# Substitutions in a minibinder against an AsnC family transcriptional regulator

Target, an AsnC family regulator from Paracoccaceae (possibly a single domain): MRCVFVQFRCQPGKTYEVADAIYDREVVSELYSTSGDFDLIAKVYIPEGEDVGHFLTKRLFDIPGISRTVTTMTFRAF

Starting minibinder, 77 residues: GEETIKFDITSIKEHELHLPLGDIGFTITIYKEDDEYYVRIESSKGNVIESPVTEKKKNPDYSHSFSEGELTVTLYN

The predicted pose of the binder on its target:
Amino acid sequence: MRCVFVQFRCQPGKTYEVADAIYDREVVSELYSTSGDFDLIAKVYIPEGEDVGHFLTKRLFDIPGISRTVTTMTFRAF
Amino acid sequence: GEETIKFDITSIKEHELHLPLGDIGFTITIYKEDDEYYVRIESSKGNVIESPVTEKKKNPDYSHSFSEGELTVTLYN
């Protein structure tokens, strides 16, 4: 399993709808609303051997109401 | 080394991925503008390509190609 963090910026007024949809995709372990330039941050587990871009774009990024995402790879938990 | 990443871009508006490969950091940005998809690939060495995804591009640090809604990006170190 590889762990990545995805930050989402949502269209105005769509954050709760997007959060519900993200949760229903059953690919995130944690999901939080945030302040600043983004509205949500998710911790996503990607199965070993899966392509990160393919997994995210097929499983998560087709949700209506997402305007921008930023994905940050991780290497180690402390 | 070499890393290949694939994206199904038919449903996204803008996606940015930060990915290291060895000593080199890569930023891949995929965005849609005027009903056309673009890809921007930037390395920590300062090399930048930005073009429509349909226009195949290559330099020493990376290449991309696009077919049937799937963007393939290959990074080299």

The target site comprises a strand (Ser67 to Met73), a helix bearing Gly53, His54, Thr57 and Lys58, and loop residues including Asp51, Phe61 and Phe75. Binder strand 1 lies against the helix, and binder strand 2 pairs with the target strand. Every structure and binding effect described here is computed, not measured.

Each mutant is compared with the parent sequence, the best design up to that point. Below, residues belong to the binder unless labelled as the target's.

## Thr74Val

Thr74Val sharply decreases predicted affinity. Thr74, on strand 8, has no steady target contact, yet replacing its hydroxyl with a methyl leaves no reliably modelled complex. The contacts do not explain this.

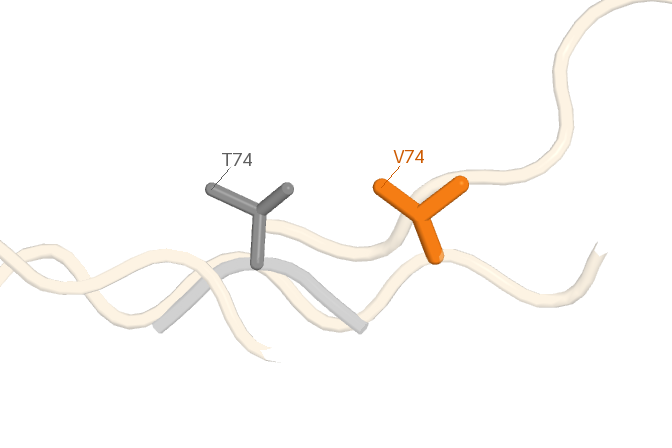
Thr74Val overlaid on the parent pose, with the old side chain gray and the new orange; target residues, blue elsewhere, are too distant to appear. These views use one predicted model apiece and draw its polar contacts as dashes; the description keeps to bonds found in a majority of the models.

## Ile12Trp + Glu14Ser + Glu16Gln + Leu19Glu

With Ile12Trp + Glu14Ser + Glu16Gln + Leu19Glu, predicted affinity decreases greatly. In the parent sequence, both glutamates form salt bridges with target Arg68, while Ile12 and Leu19 touch target Phe61 and Met73, respectively. The mutant cannot be placed confidently. Lost charge pairing, added loop bulk or a carboxylate beside methionine could each contribute.

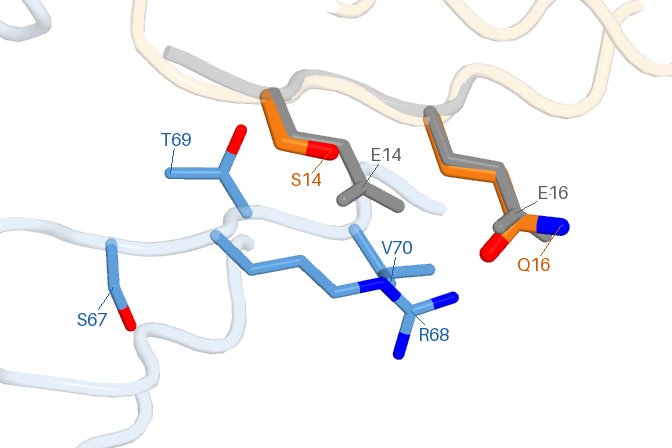
Glu16Gln and Glu14Ser overlaid on the parent pose, with target Ser67, Arg68, Thr69 and Val70.

## Phe7Ser + Ile12Phe + His15Met + His18Leu

Phe7Ser + Ile12Phe + His15Met + His18Leu causes a large decrease in predicted affinity. Phe7 originally covers target Gly53 and Thr57, Ile12 and His15 meet target Phe61, and His18 pairs with the backbone of target Thr71. The mutant's binding mode is uncertain, perhaps because serine cannot cover the helix or methionine cannot reproduce the His15 hydrogen bond to target Thr69.

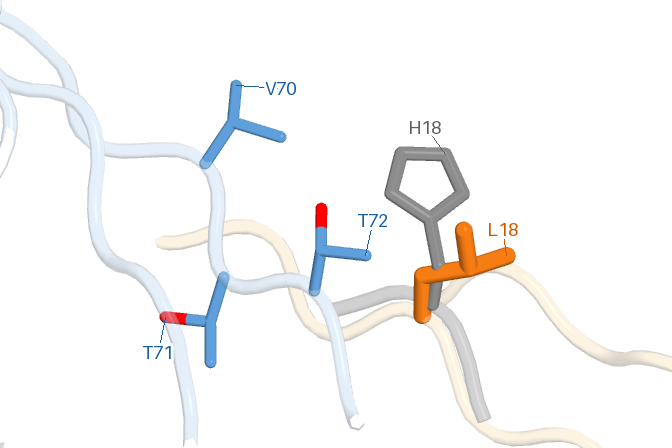
His18Leu overlaid on the parent pose, with target Val70, Thr71 and Thr72.

## Thr4Tyr

Predicted affinity decreases steeply with Thr4Tyr. Thr4, on strand 1, only grazes target Asp51, and the mutant yields no dependable pose. So marginal a contact offers little explanation.

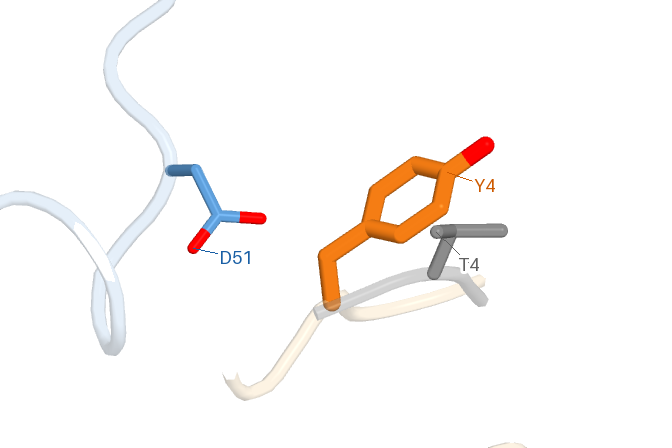
Thr4Tyr with target Asp51.

## Asp8Leu

Asp8Leu increases predicted affinity and is carried forward. Asp8, on strand 1, offers only a backbone hydrogen bond to target Thr57. Leucine keeps it and also rests against target His54 and Lys58, suggesting that the histidine ring and lysine methylenes suit a nonpolar neighbour. Nearby, Ile5 gains contact with target Gly53 and Thr10 with target Thr57 and Phe61, while Ser11 leaves target Asp62.

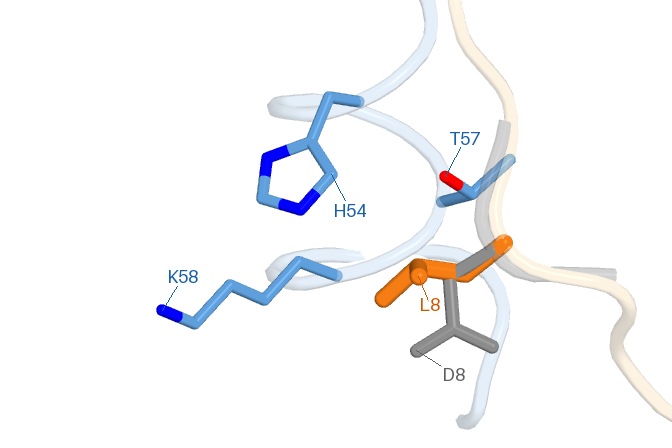
Asp8Leu with target His54, Thr57 and Lys58.

## His15Asp + His18Pro

His15Asp + His18Pro strongly decreases predicted affinity. On strand 2 of the parent sequence, His15 touches target Phe61 and His18 pairs with target Thr71; the mutant has no trustworthy placement. Proline lacks the amide hydrogen used in strand pairing, and aspartate poorly matches an aromatic face, so either may be responsible.

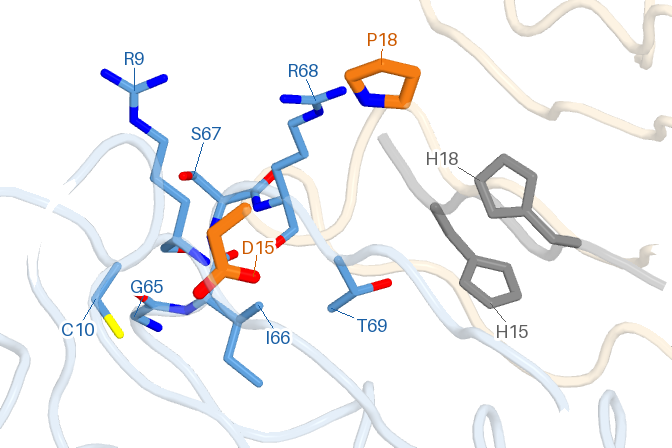
His18Pro and His15Asp overlaid on the parent pose, with target residues including Ile66, Ser67, Arg68 and Thr69.

## Lys6Thr + Pro20Ile

Predicted affinity increases with Lys6Thr + Pro20Ile, and both enter the parent sequence. Thr6 retains the backbone bonds to target Asp51 and His54, trades packing against that aspartate for another hydrogen bond, and leans on the histidine. Ile20 touches target Phe75, whereas proline also reaches target Met73. His18 gains a backbone bond to target Met73, and Ile5 leaves target Gly53. Both new residues are β-branched and may favour strand geometry, but their contributions cannot be separated.

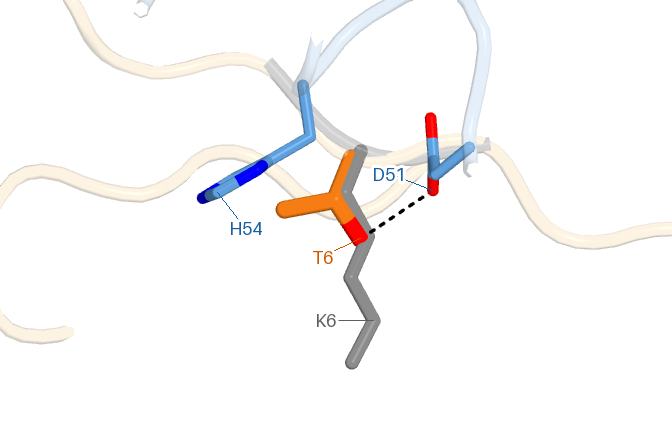
Lys6Thr with target Asp51 and His54.

## Lys13Glu + His18Lys

Lys13Glu + His18Lys decreases predicted affinity. Loop position 13 keeps its backbone bond to target Ser67, as position 18 does to target Thr71 and Met73. These unchanged contacts leave the decrease unexplained.

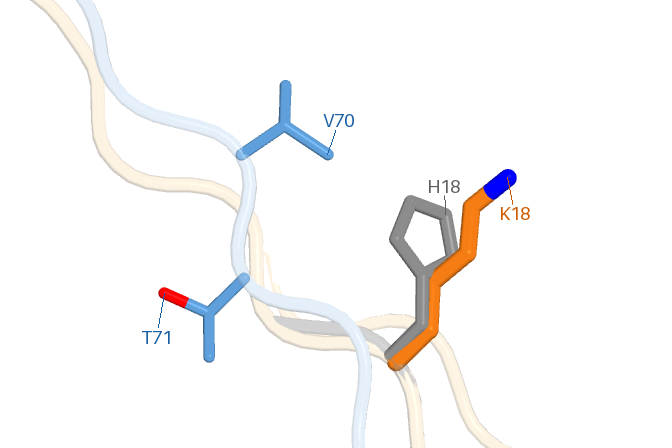
His18Lys with target Val70 and Thr71.

## Ser65Phe

Ser65Phe produces a large decrease in predicted affinity. Neither residue at this strand 7 position steadily contacts the target. However, Thr10 loses target Thr57 and Phe61, and Ile12 loses target Ile66, so the bulky ring may disturb the binding loop indirectly.

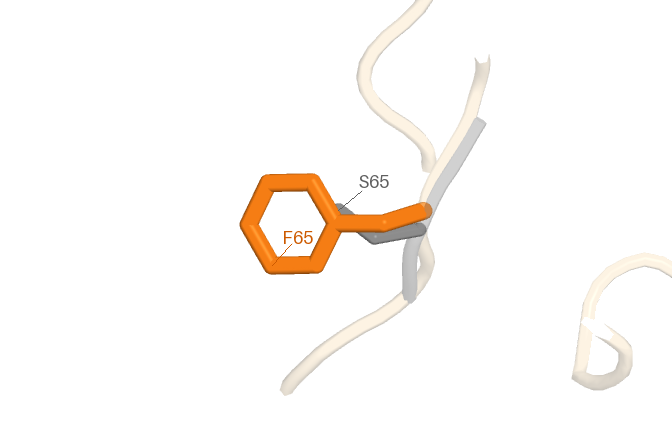
Ser65Phe, with no target residue near enough to draw.

## Thr6Glu + Ile12Tyr + Leu17Trp + His18Ser

For Thr6Glu + Ile12Tyr + Leu17Trp + His18Ser, predicted affinity decreases sharply. Beforehand, Thr6 hydrogen-bonds to target Asp51, Ile12 meets target Phe61 and Ile66, and both Leu17 and the His18 backbone engage target Thr71 and Met73. No convincing complex emerges afterwards. Repulsion between Glu6 and target Asp51 is plausible, as is crowding by the new rings.

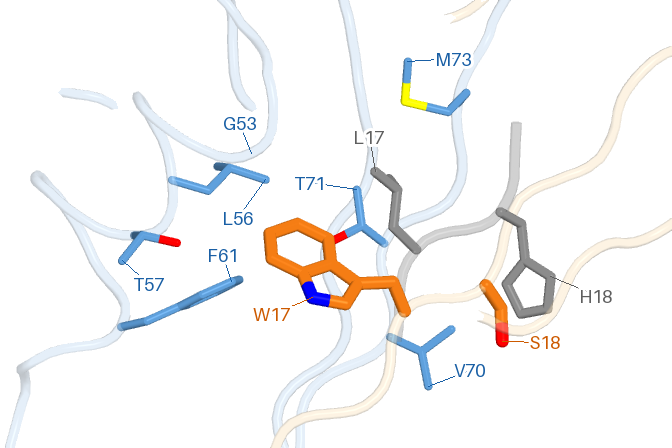
His18Ser and Leu17Trp with target residues including Phe61, Val70, Thr71 and Met73.

## Ser11Asn + His18Lys + Leu21Phe + Ser67Lys

Ser11Asn + His18Lys + Leu21Phe + Ser67Lys increases predicted affinity, and all four are retained. Lys18 preserves the backbone bonds to target Thr71 and Met73 and adds contact with target Val70, while Leu8 loses its packing against target Thr57. Binder positions 11, 21 and 67 make no steady target contact before or after. His18Lys also appears in the unfavourable mutant with Lys13Glu, and the gain cannot be assigned to it alone.

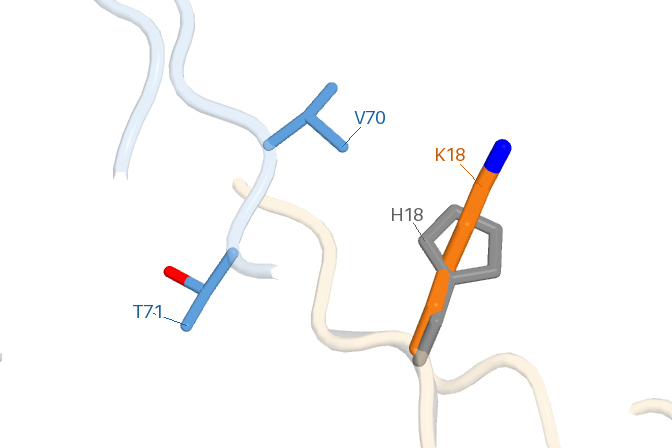
His18Lys beside target Val70 and Thr71.

## Leu8Gly + Lys13Asn + Ile20Arg + Glu70Arg

Leu8Gly + Lys13Asn + Ile20Arg + Glu70Arg greatly decreases predicted affinity. In the parent sequence, Leu8 lies against target His54 and Lys58, Lys13 pairs with target Ser67, Ile20 meets target Phe75, and Glu70 on strand 8 brushes target His54. The mutant's position is unresolved, possibly reflecting lost nonpolar packing on both interface strands.

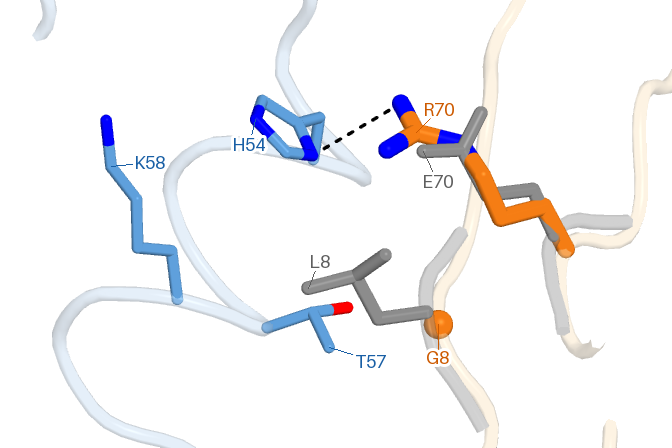
Leu8Gly and Glu70Arg with target His54, Thr57 and Lys58.

## Lys13Arg + Glu70Arg

With Lys13Arg + Glu70Arg, the decrease in predicted affinity is large. Arg13 maintains the backbone bond to target Ser67, and Arg70 turns a glancing contact with target His54 into a hydrogen bond. Neither accounts for the loss; an added hydrogen bond need not improve a design.

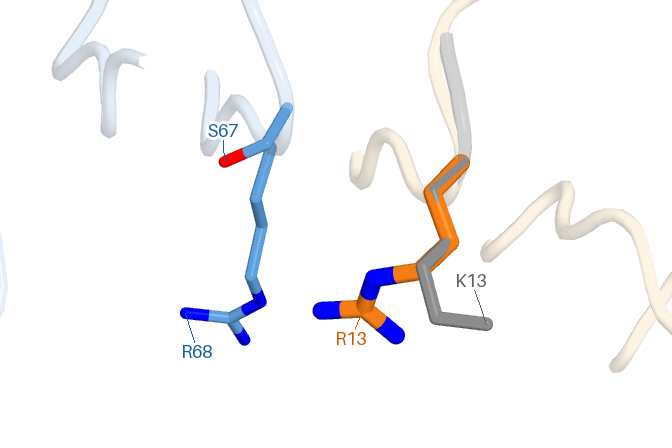
Lys13Arg with target Ser67 and Arg68.

## Thr6Asn + Leu8Arg + Ile12Thr + Ile20Met

Thr6Asn + Leu8Arg + Ile12Thr + Ile20Met decreases predicted affinity steeply. Asn6 keeps threonine's hydrogen bonds, and Met20 still touches target Phe75. Arg8 loses leucine's packing against target His54 and Lys58. Thr12 bonds to the backbone of target Phe61 instead of resting against that residue, which Thr10 also leaves. New hydrogen bonds from His15 to target Thr69 and from Glu70 to target His54 apparently fail to compensate for the lost packing.

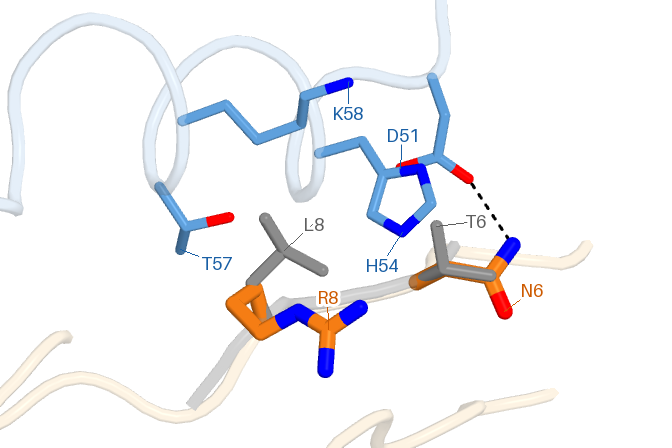
Thr6Asn and Leu8Arg with target Asp51, His54, Thr57 and Lys58.

## Thr6His

Thr6His decreases predicted affinity. Histidine retains the hydrogen bonds to target Asp51 and His54 and adds packing against the aspartate, so the contacts give no clear cause. Threonine may simply suit the strand better.

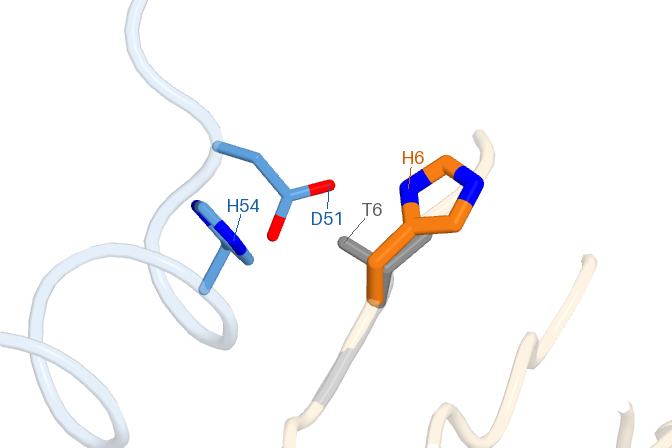
Thr6His with target Asp51 and His54.

## Phe7Leu + Leu8Trp

Phe7Leu + Leu8Trp brings a large decrease in predicted affinity. Phe7 and Leu8 together cover target Gly53, His54, Thr57 and Lys58, and their replacement leaves no credible pose. Leucine may underfill the space over the glycine, or tryptophan may be too large for the adjoining surface.

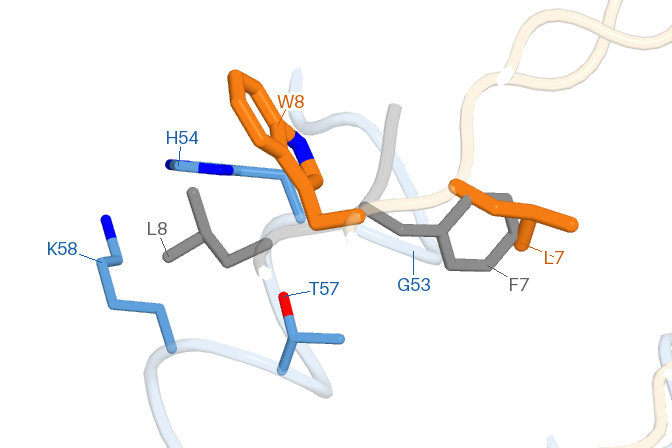
Leu8Trp and Phe7Leu with target Gly53, His54, Thr57 and Lys58.

## Lys6Thr + Asp8Leu + Ser11Asn + His18Lys + Pro20Ile + Leu21Phe + Ser67Lys

The best design carries these seven substitutions, with a confidently modelled interface and much higher predicted affinity than the starting minibinder.

Final sequence: GEETITFLITNIKEHELKLIFGDIGFTITIYKEDDEYYVRIESSKGNVIESPVTEKKKNPDYSHSFKEGELTVTLYN

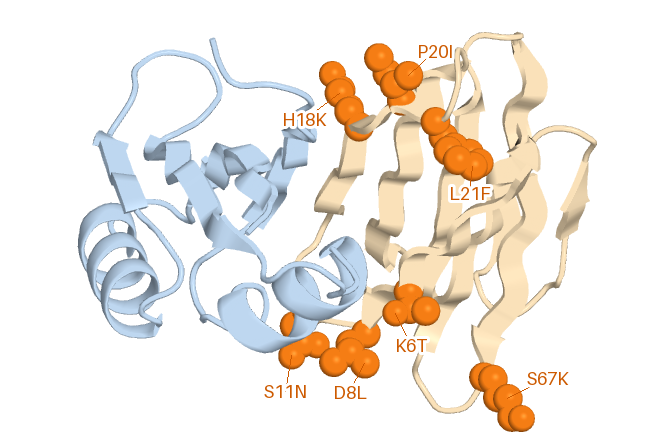
The final complex, with the target pale blue, the binder pale orange and substituted side chains as orange spheres.

The predictions favour a binder whose backbone at positions 13, 14, 16 and 18 pairs with target Ser67 to Met73. Along this stretch, Glu14 complements target Arg68, Glu16 and Lys18 touch target Val70, and aliphatic residues at 17, 19 and 20 cover target Met73 and Phe75. At the helix, they favour a small hydrogen-bonding threonine at 6, an aromatic phenylalanine at 7 and a nonpolar leucine at 8, the only gain traced to a single substitution. Between these regions, Thr10, Ile12 and His15 surround target Phe61.

Combined mutants suggest avoiding proline at 18, acidic residues at 6, 15 or 19, and large aromatics at 8, 12 or 17, although none of these is tested alone. Singly, Thr6His is disfavoured, and Thr4Tyr, Ser65Phe and Thr74Val strongly so, indicating that even positions with little or no target contact cannot be assumed free to vary.